The target was the decapping nuclease from Caenorhabditis.

Target sequence: MTKAPIDFEEEWSKISNGTLEIKWFYFPTTQSLKVDIDKIQEVKIQSQARSYAKNWGSGDFTTWWACDMKRNFRSHPERFYNVKVDIGETFKKGFTVHELDTFLVALRRWLKIQNIVFE

Starting binder: SKERKKKIKKQIFETKIKFSLKLIYLKVEHATMIEELKKKGASEKELKDDKKKYKSQVDEAKEKEKEMLKKLKEKLKQ

Predicted complex (target, then binder):
């Protein structure tokens, strides 16, 4: 049994074999959401230092946020990022990223669209 | 004056975030370009030229941030 190489992994996400796994996604089970990177239409990125996002779920019915209970309470929020991916579904899929540069390099290897929006 | 200082402090905060994201953008573009150049069998000179371009872009962004923050900090003292 062989495993695909891992391009990126941290607490809240994993990229491997063209798949973005968003950890801690489903309420209340905490099951991961697996996203085919080929279906991503847009990626939006915002510093946690200047953004608010729900710790888990949706507050504005536009984005479902994977669980991160520290998202709005970090002592160094400028070191963390809120990332949203749009795969053409009703809800955008939101999650925390810490090592943003490494995450984006890994994502760019599979991403067919070029627009990554920094807000 | 209290409201003015609050607005300036917010502008300083926003400026720092803006440039931190710009630097990440530049780093990702550079890393992506180096991967593409290596796949194409680019020469060491081509790789070095791209690294020099990246360093120049980073230096320019840092200098621009320094200038903007200096102006805002001067306004905060008035």
């Amino acid at each position: 049994m062989t495993k695909a190489p891992i391009d990126f992994e941290e607490e809240w996400s994993k990229i491997s074999n063209g798949t973005l796994e968003i950890k801690w996604f489903y309420f209340p089970t905490t099951q991961s959401l697996k996203v085919d990177i080929d279906k991503i239409q847009e990626v939006k990125i915002q510093s946690q230092a200047r953004s608010y996002a729900k710790n888990w779920g949706s507050g504005d019915f536009t984005t479902w946020w994977a669980c991160d209970m520290k998202r709005n309470f970090r002592s160094h929020p400028e070191r963390f990022y809120n990332v949203k991916v749009d795969i053409g579904e009703t809800f955008k899929k939101g999650f925390t990223v810490h090592e943003l540069d490494t995450f984006l390099v890994a994502l760019r290897r599979w991403l067919k669209i070029q627009n990554i929006v920094f807000e | 004056s209290k409201e003015r200082k609050k607005k300036i402090k917010k502008q300083i905060f926003e400026t720092k975030i803006k440039f931190s994201l710009k630097l990440i953008y530049l780093k990702v573009e550079h890393a992506t370009m180096i991967e593409e150049l290596k796949k194409k069998g680019a020469s060491e000179k081509e790789l070095k030229d791209d690294k020099k371009k990246y360093k120049s872009q980073v230096d320019e962004a840092k200098e621009k941030e320094k200038e903007m923050l200096k102006k805002l900090k001067e306004k905060l003292k008035q």

The complexes and the binding effects described below were all predicted by computation; none was measured in an experiment.

### Variant 1: S20Q/L21F

Two neighboring mutations on the binder's first helix, S20Q and L21F, were made in the starting design, the first template. The variant is expected to be a stronger binder, and it became the new template. S20 had made no steady contact, whereas Q20 hydrogen-bonded to target Y81 and to the backbone of E78. L21 had packed on Y81 and F118; F21 kept both and added I45, Q46 and S47. The larger aromatic ring probably covered more of the target's strand surface, although the two mutations were not separated.

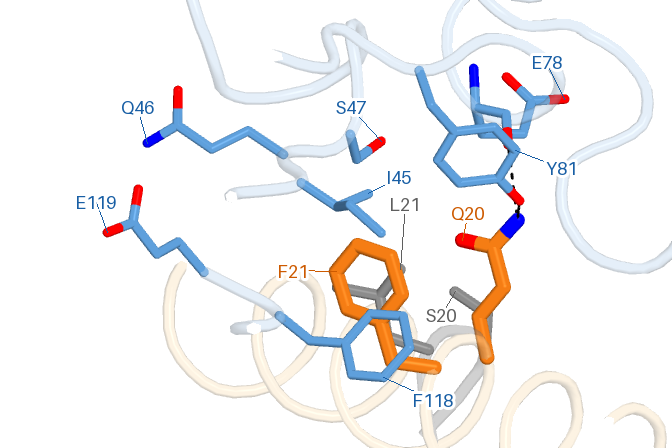
S20Q and L21F beside target residues I45, Q46, S47, E78, Y81 and F118, with the old side chains in gray, the new ones in orange and the target in blue. Each close-up shows one of several predicted models, with close polar atoms joined by dashes; the text counts only contacts that most of the models share.

### Variant 2: E14K/I24F/A31L

Three mutations spread along the first helix, E14K, I24F and A31L, gave a variant that is expected to be a much weaker binder. The template was kept. In it, E14 formed a salt bridge with target R50, I24 packed on Y81, L100 and D101, and A31 packed on V105. The variant's complex was not predicted with confidence, so its new contacts cannot be read. One likely problem was K14, which would bring a positive charge towards the positive R50, but the larger side chains at 24 and 31 may have contributed.

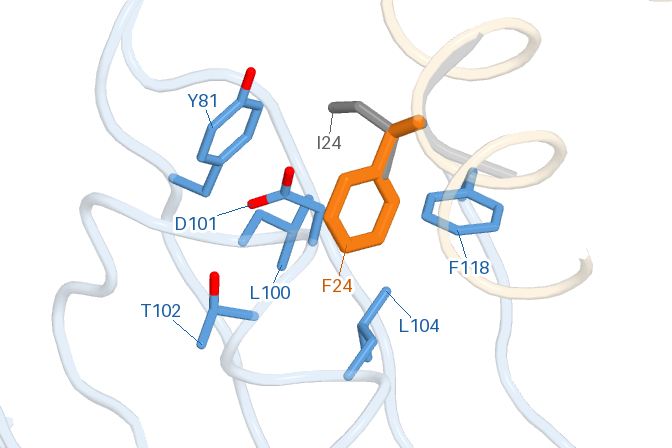
I24F near target residues Y81, L100, D101 and F118, with the variant laid onto the earlier design's pose.

### Variant 3: F13I/Q20R

F13I, near the start of the binder's contact surface, was combined with Q20R. Predicted affinity fell, and the template stayed as it was. F13 had packed on target loop residues A49 and R50, while I13 made no steady contact. At position 20, the hydrogen bonds to Y81 and the E78 backbone disappeared, leaving R20 with only slight contact to those two residues. The loss of contact at both positions is consistent with the weaker prediction, but their shares cannot be divided.

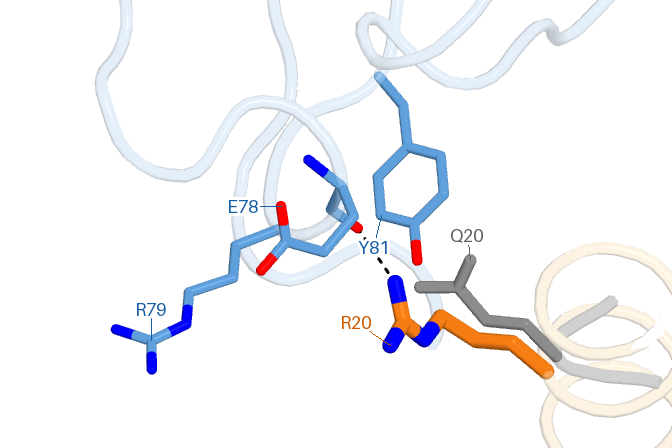
Q20R beside target residues E78, R79 and Y81.

### Variant 4: F13M/F21M/Y25F

This variant carried F13M, F21M and Y25F, and it underperformed the template in silico. The template was therefore retained. M13 kept only a slight touch on target A49. M21 still packed on Y81 and F118 but lost I45, Q46 and S47, and the neighboring Q20 no longer packed on Y81. F25, by contrast, packed on F118 just as Y25 had. The narrower reach of M21 may explain part of the fall, since a flexible methionine replaced a broad aromatic ring.

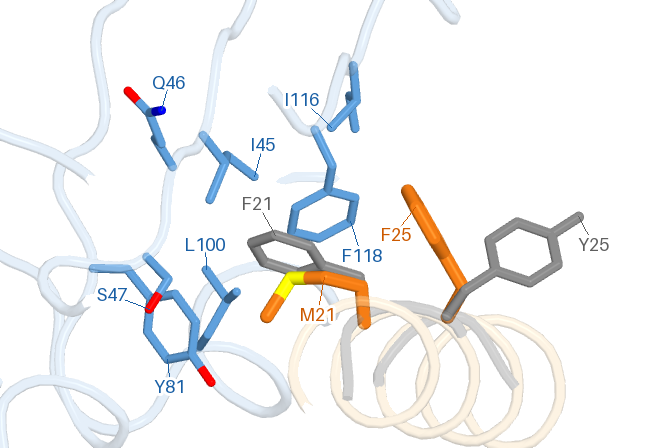
F21M and Y25F among target residues I45, Q46, S47, Y81, L100 and F118.

### Variant 5: K27R/E35P

K27R and E35P altered two charged positions on the first helix. The variant is expected to be a much weaker binder, and it was not carried forward. In the template, K27 paired with target D101 and E35 with target R109, each through a salt bridge. No reliable arrangement of the variant on the target was predicted. R27 preserved the positive charge, so the more probable culprit was P35: it removed a negative charge, and proline tends to disrupt helices.

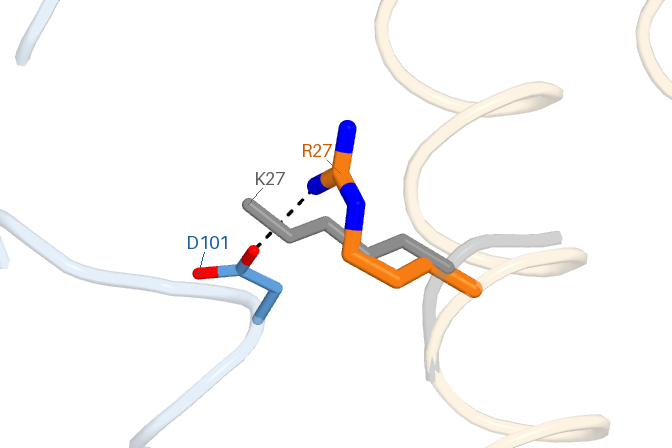
K27R beside target residue D101.

### Variant 6: F13S/I24T/Y25H

F13S, I24T and Y25H replaced three side chains that packed on the target. Predicted affinity fell sharply, leaving the template in place. F13 had covered A49 and R50, I24 had lain against Y81, L100 and D101, and Y25 had packed on F118. The modelled complex was too uncertain to show what replaced these contacts. A plausible reason is the loss of nonpolar surface, as all three new side chains were smaller and more polar or less greasy than the old ones.

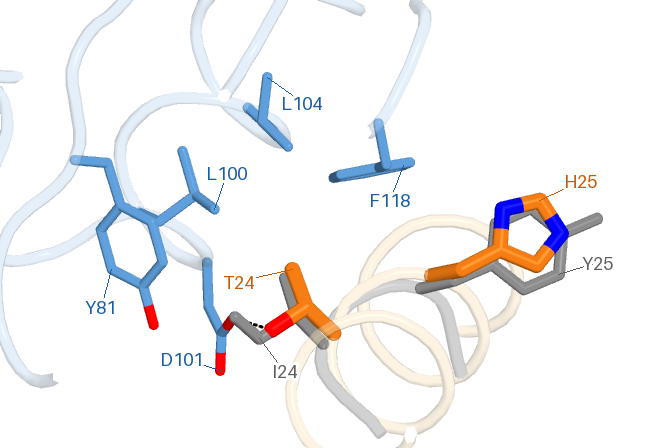
I24T and Y25H near target residues Y81, L100, D101, L104 and F118.

### Variant 7: E29H/E35D

Two glutamates on the first helix were changed by E29H and E35D. This variant underperformed the template by a wide margin in silico, and the template was kept. E29 had formed a salt bridge with target R108, and E35 had formed one with R109. Neither H29 nor D35 made a steady contact. Nearby, V28 gained packing on R108 but lost it on D101. Because aspartate carries the same charge as glutamate, its shorter side chain may have been the difficulty at position 35.

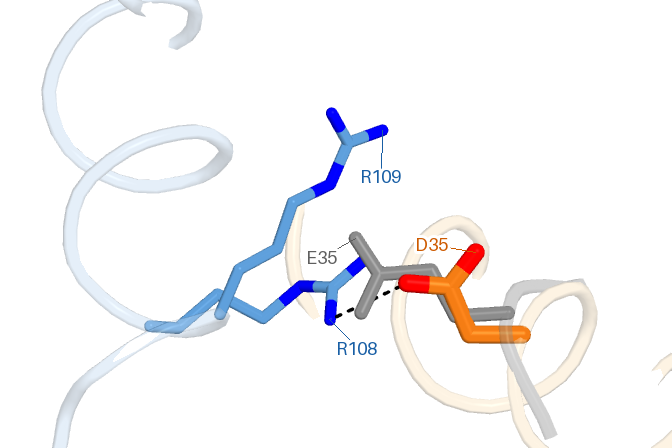
E35D beside target residues R108 and R109, with the old binder laid onto the new pose.

### Variant 8: E29H/E35L

E29H appeared again, this time with E35L. The variant is expected to be a much weaker binder, so the template did not change. Both salt bridges, to target R108 and R109, were again absent, and neither H29 nor L35 found a steady partner. The effects reached further along the helix: I17 lost its packing on S47, and F21 lost Q46 and S47. Leucine is nonpolar and could not replace the charge pairing of E35, which probably contributed to the result.

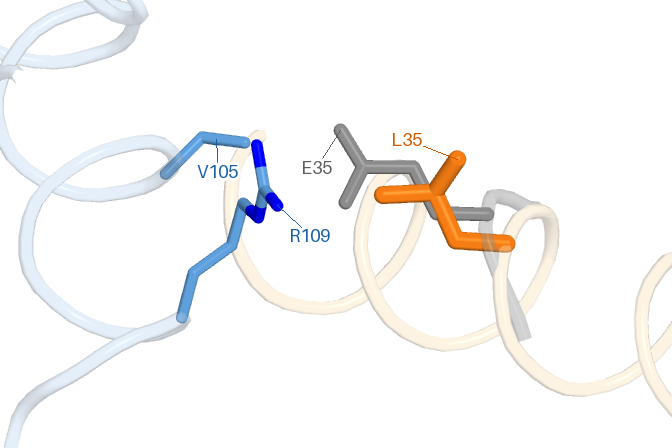
E35L beside target residues V105 and R109.

### Variant 9: Q20R/E29V

Q20R was tested once more, now alongside E29V. Predicted affinity fell, though less severely than in the preceding variant, and the template was retained. R20 kept a hydrogen bond to the backbone of target E78 and packed on that residue, but it lost both the hydrogen bond and the packing to Y81. V29 made no steady contact where E29 had paired with R108. V28 gained R108, while F21 lost S47. The missing negative charge at position 29 offers one likely reason.

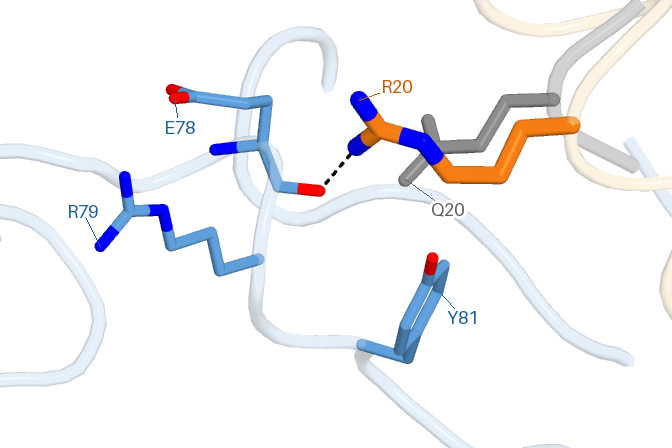
Q20R beside target residues E78, R79 and Y81.

### Variant 10: I17E/Q20W/E35D

I17E, Q20W and E35D were introduced together. The variant is expected to be a far weaker binder than the template, which was kept. Before the change, I17 packed on target S47 and R50, Q20 hydrogen-bonded to Y81 and the E78 backbone, and E35 paired with R109. The variant had no trustworthy predicted pose, so the fate of these contacts is unknown. Tryptophan is much bulkier than glutamine and may have fitted poorly, but any of the three mutations could have been responsible.

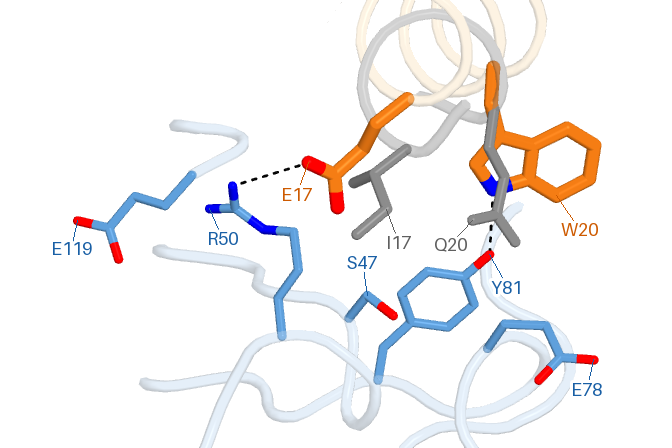
I17E and Q20W among target residues S47, R50, E78 and Y81.

### Variant 11: Q20I/E35T

The mutations here were Q20I and E35T, and predicted affinity fell steeply. The template was unchanged. Both original side chains had made polar contacts: Q20 with target Y81 and the backbone of E78, and E35 with R109. The prediction did not settle on a dependable complex. Isoleucine cannot hydrogen-bond through its side chain and threonine carries no charge, so the variant probably could not reproduce those interactions. Which loss mattered more remains open.

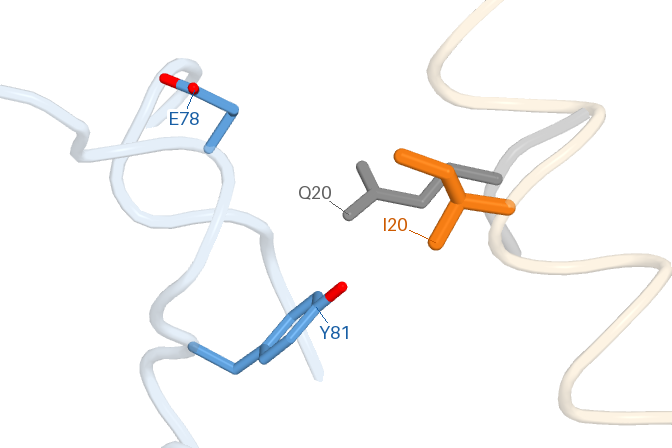
Q20I beside target residues E78 and Y81.

### Variant 12: F13L/A31V/K40E

F13L and A31V lay on the contact face of the first helix, whereas K40E sat near its end, away from any steady target contact. The variant outperformed the template in silico and replaced it. The contacts give only a partial explanation. L13 merely brushed A49, so contact there shrank, and E40 touched the target no more than K40 had. V31 still packed on V105, as A31 had, and V28 gained packing on R108. The slightly larger nonpolar side chain at position 31 may have helped, but this was not isolated.

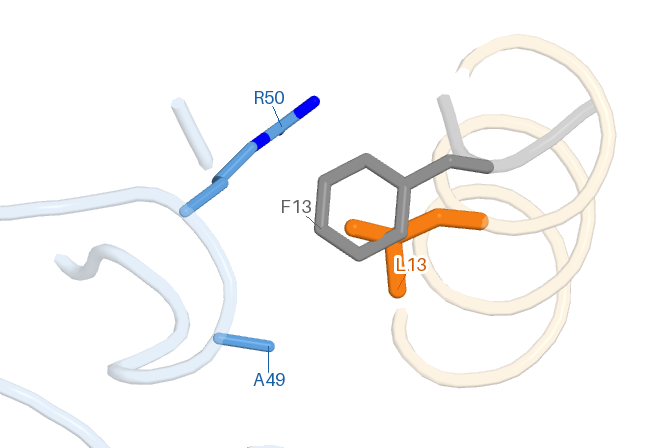
F13L beside target residues A49 and R50.

### Variant 13: F21H/I24L

F21H and I24L were placed in the updated template. The variant is expected to be a much weaker binder, and the template remained in use. F21 had packed across I45, Q46, S47, Y81 and F118, and I24 against Y81, L100 and D101. The variant's binding pose could not be predicted with confidence. Histidine is aromatic but smaller and more polar than phenylalanine, which may have suited this surface less well. The part played by L24, a subtle change of shape, is unclear.

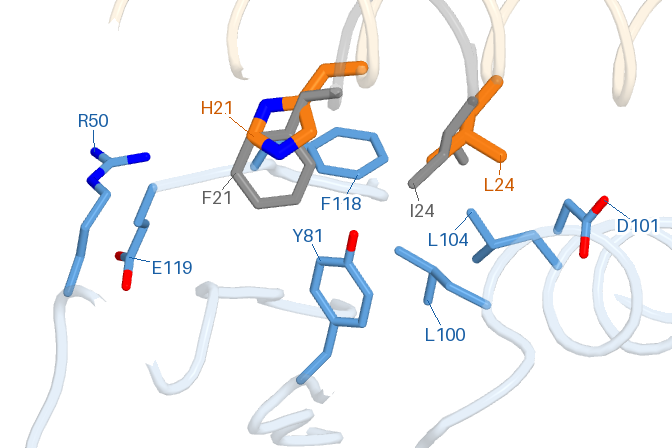
F21H and I24L among target residues Y81, L100, D101, L104 and F118.

### Variant 14: L13I/E29K

L13I was paired with E29K, and predicted affinity fell. The template was carried on unchanged. L13 had made only slight contact with target A49, and I13 made no steady one. E29 had formed a salt bridge with R108, whereas K29 had no steady partner. Here the charge offers a reasonable explanation: lysine and arginine are both positive and would repel each other. The small loss at position 13 may also have counted.

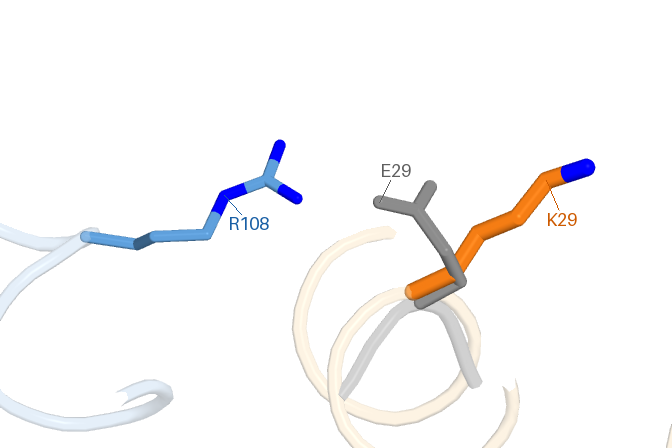
E29K beside target residue R108.

### Variant 15: I24Y/V31W

I24Y and V31W each put a large aromatic side chain in place of a compact nonpolar one. The variant underperformed the template heavily in silico and was set aside. I24 had packed on target Y81, L100 and D101, and V31 on V105. No firm model of the new complex emerged, so the new contacts are unknown. The added bulk was probably hard to accommodate, though the two positions cannot be judged separately.

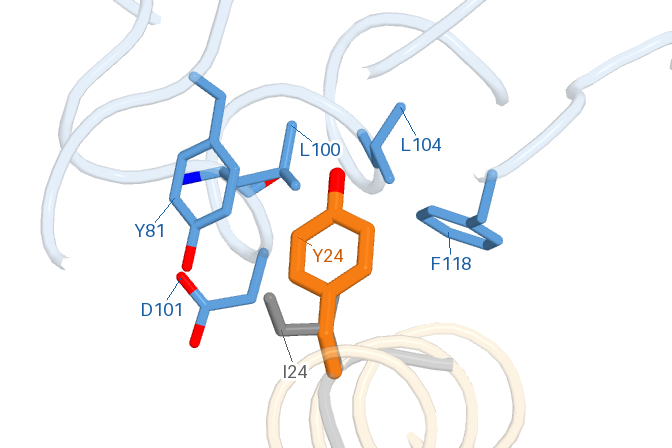
I24Y near target residues Y81, L100, D101, L104 and F118, with the variant laid onto the earlier design's pose.

### Variant 16: E14I/E35A

Two glutamates were replaced by nonpolar residues in E14I/E35A. The variant is expected to be a much weaker binder, and the template was kept. I14 still packed on target R50, but the salt bridge was gone. A35 made no steady contact, so the pairing with R109 was lost as well. L13 gained packing on R50, while F21 lost S47. The loss of two negative charges facing arginines is the likeliest reason, and the remaining packing on R50 evidently did not make up for it.

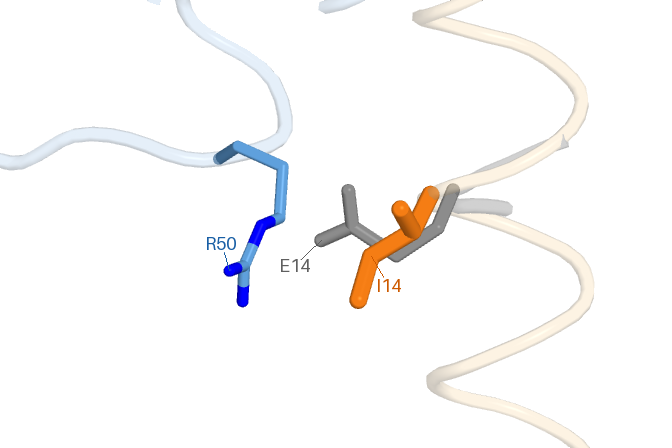
E14I beside target residue R50.

### Variant 17: T32L/K77A

T32L lay on the first helix, and K77A lay near the far end of the second. The variant is expected to be a stronger binder, and it became the template. T32 had made only marginal contact with target R108, whereas L32 packed on it. Position 77 had no steady target contact before or after the mutation. The gain therefore probably came from the larger nonpolar side chain at position 32, although K77A was not tested alone.

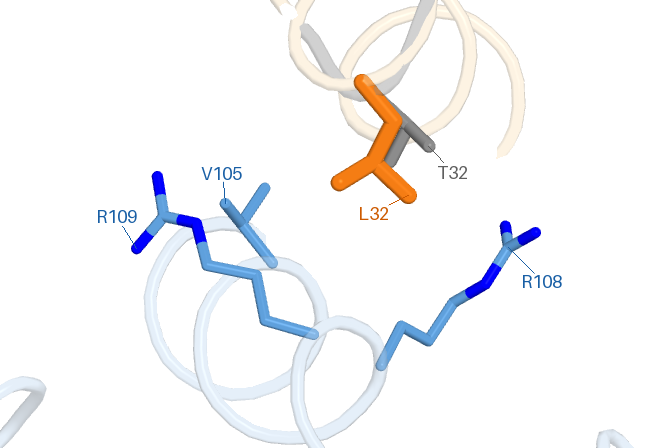
T32L near target residues V105, R108 and R109.

### Variant 18: V28S/L32A

V28S and L32A reduced two nonpolar side chains on the first helix. Predicted affinity fell sharply, and the template was retained. V28 had packed on target D101, L104 and V105; S28 instead hydrogen-bonded to R108 and packed on it. A32 lost the contact that L32 had made with R108, and I24 no longer packed on Y81. The new hydrogen bond apparently did not compensate for the lost nonpolar packing.

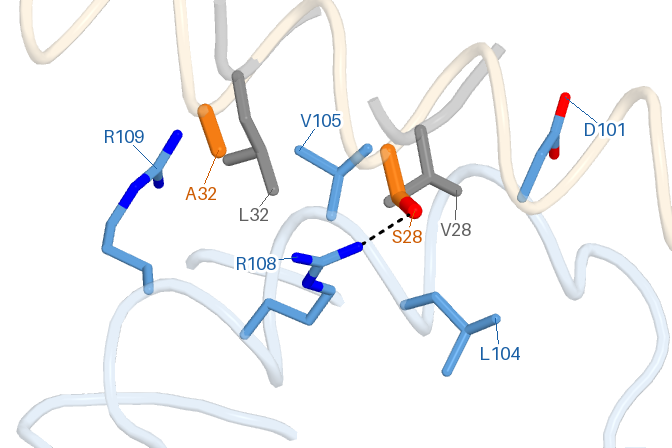
V28S and L32A among target residues D101, L104, V105, R108 and R109.

### The final design and what the target favors

The best design overall was the T32L/K77A variant, which combined S20Q, L21F, F13L, A31V, K40E, T32L and K77A. It is expected to be a far stronger binder than the starting design, and its interface was predicted with confidence.

Final binder: SKERKKKIKKQILETKIKFQFKLIYLKVEHVLMIEELKKEGASEKELKDDKKKYKSQVDEAKEKEKEMLKKLKEKLAQ

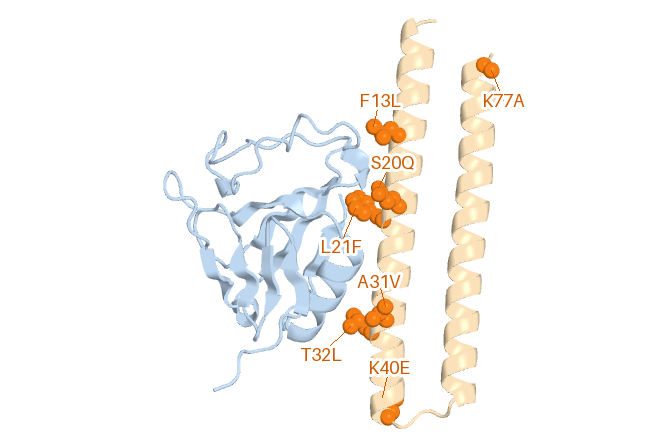
The whole final complex, with the target in pale blue, the binder in pale orange and the side chains that differ from the start shown as orange spheres.

The predictions favored a binder whose first helix combined a nonpolar stripe with well-placed charges. At position 21, a broad aromatic side chain suited the surface formed by target I45, Q46, S47, Y81 and F118; F21 was present in every improved design, and the variants with methionine or histidine there were weaker. I24 and V28 supplied compact nonpolar packing around L100, D101 and L104. Every variant that changed either one fell far behind, though always with other mutations. Y25 packed on F118, and neither phenylalanine nor histidine appeared in an improved variant.

Along the target's helix, V31 and L32 were favored beside V105 and R108. Moderate size seemed to matter at position 31, since the variants with leucine or tryptophan there did much worse. Position 13 was more permissive: leucine was accepted despite its slight contact.

Negative charge was favored opposite the target's arginines, with E14 facing R50, E29 facing R108 and E35 facing R109. All variants altered at E35 were much weaker, even those with aspartate, which suggests that length as well as charge was important. Changes at E29 without a change at E35 cost less. K27 complemented D101, and Q20 served Y81 and the E78 backbone better than arginine did.

The predictions therefore advise against positive charge near R50 or R108, proline in the contact helix, and polar or oversized replacements in the nonpolar stripe. Because mutations were always tested in groups, these preferences remain provisional, and single mutations would be needed to assign each effect.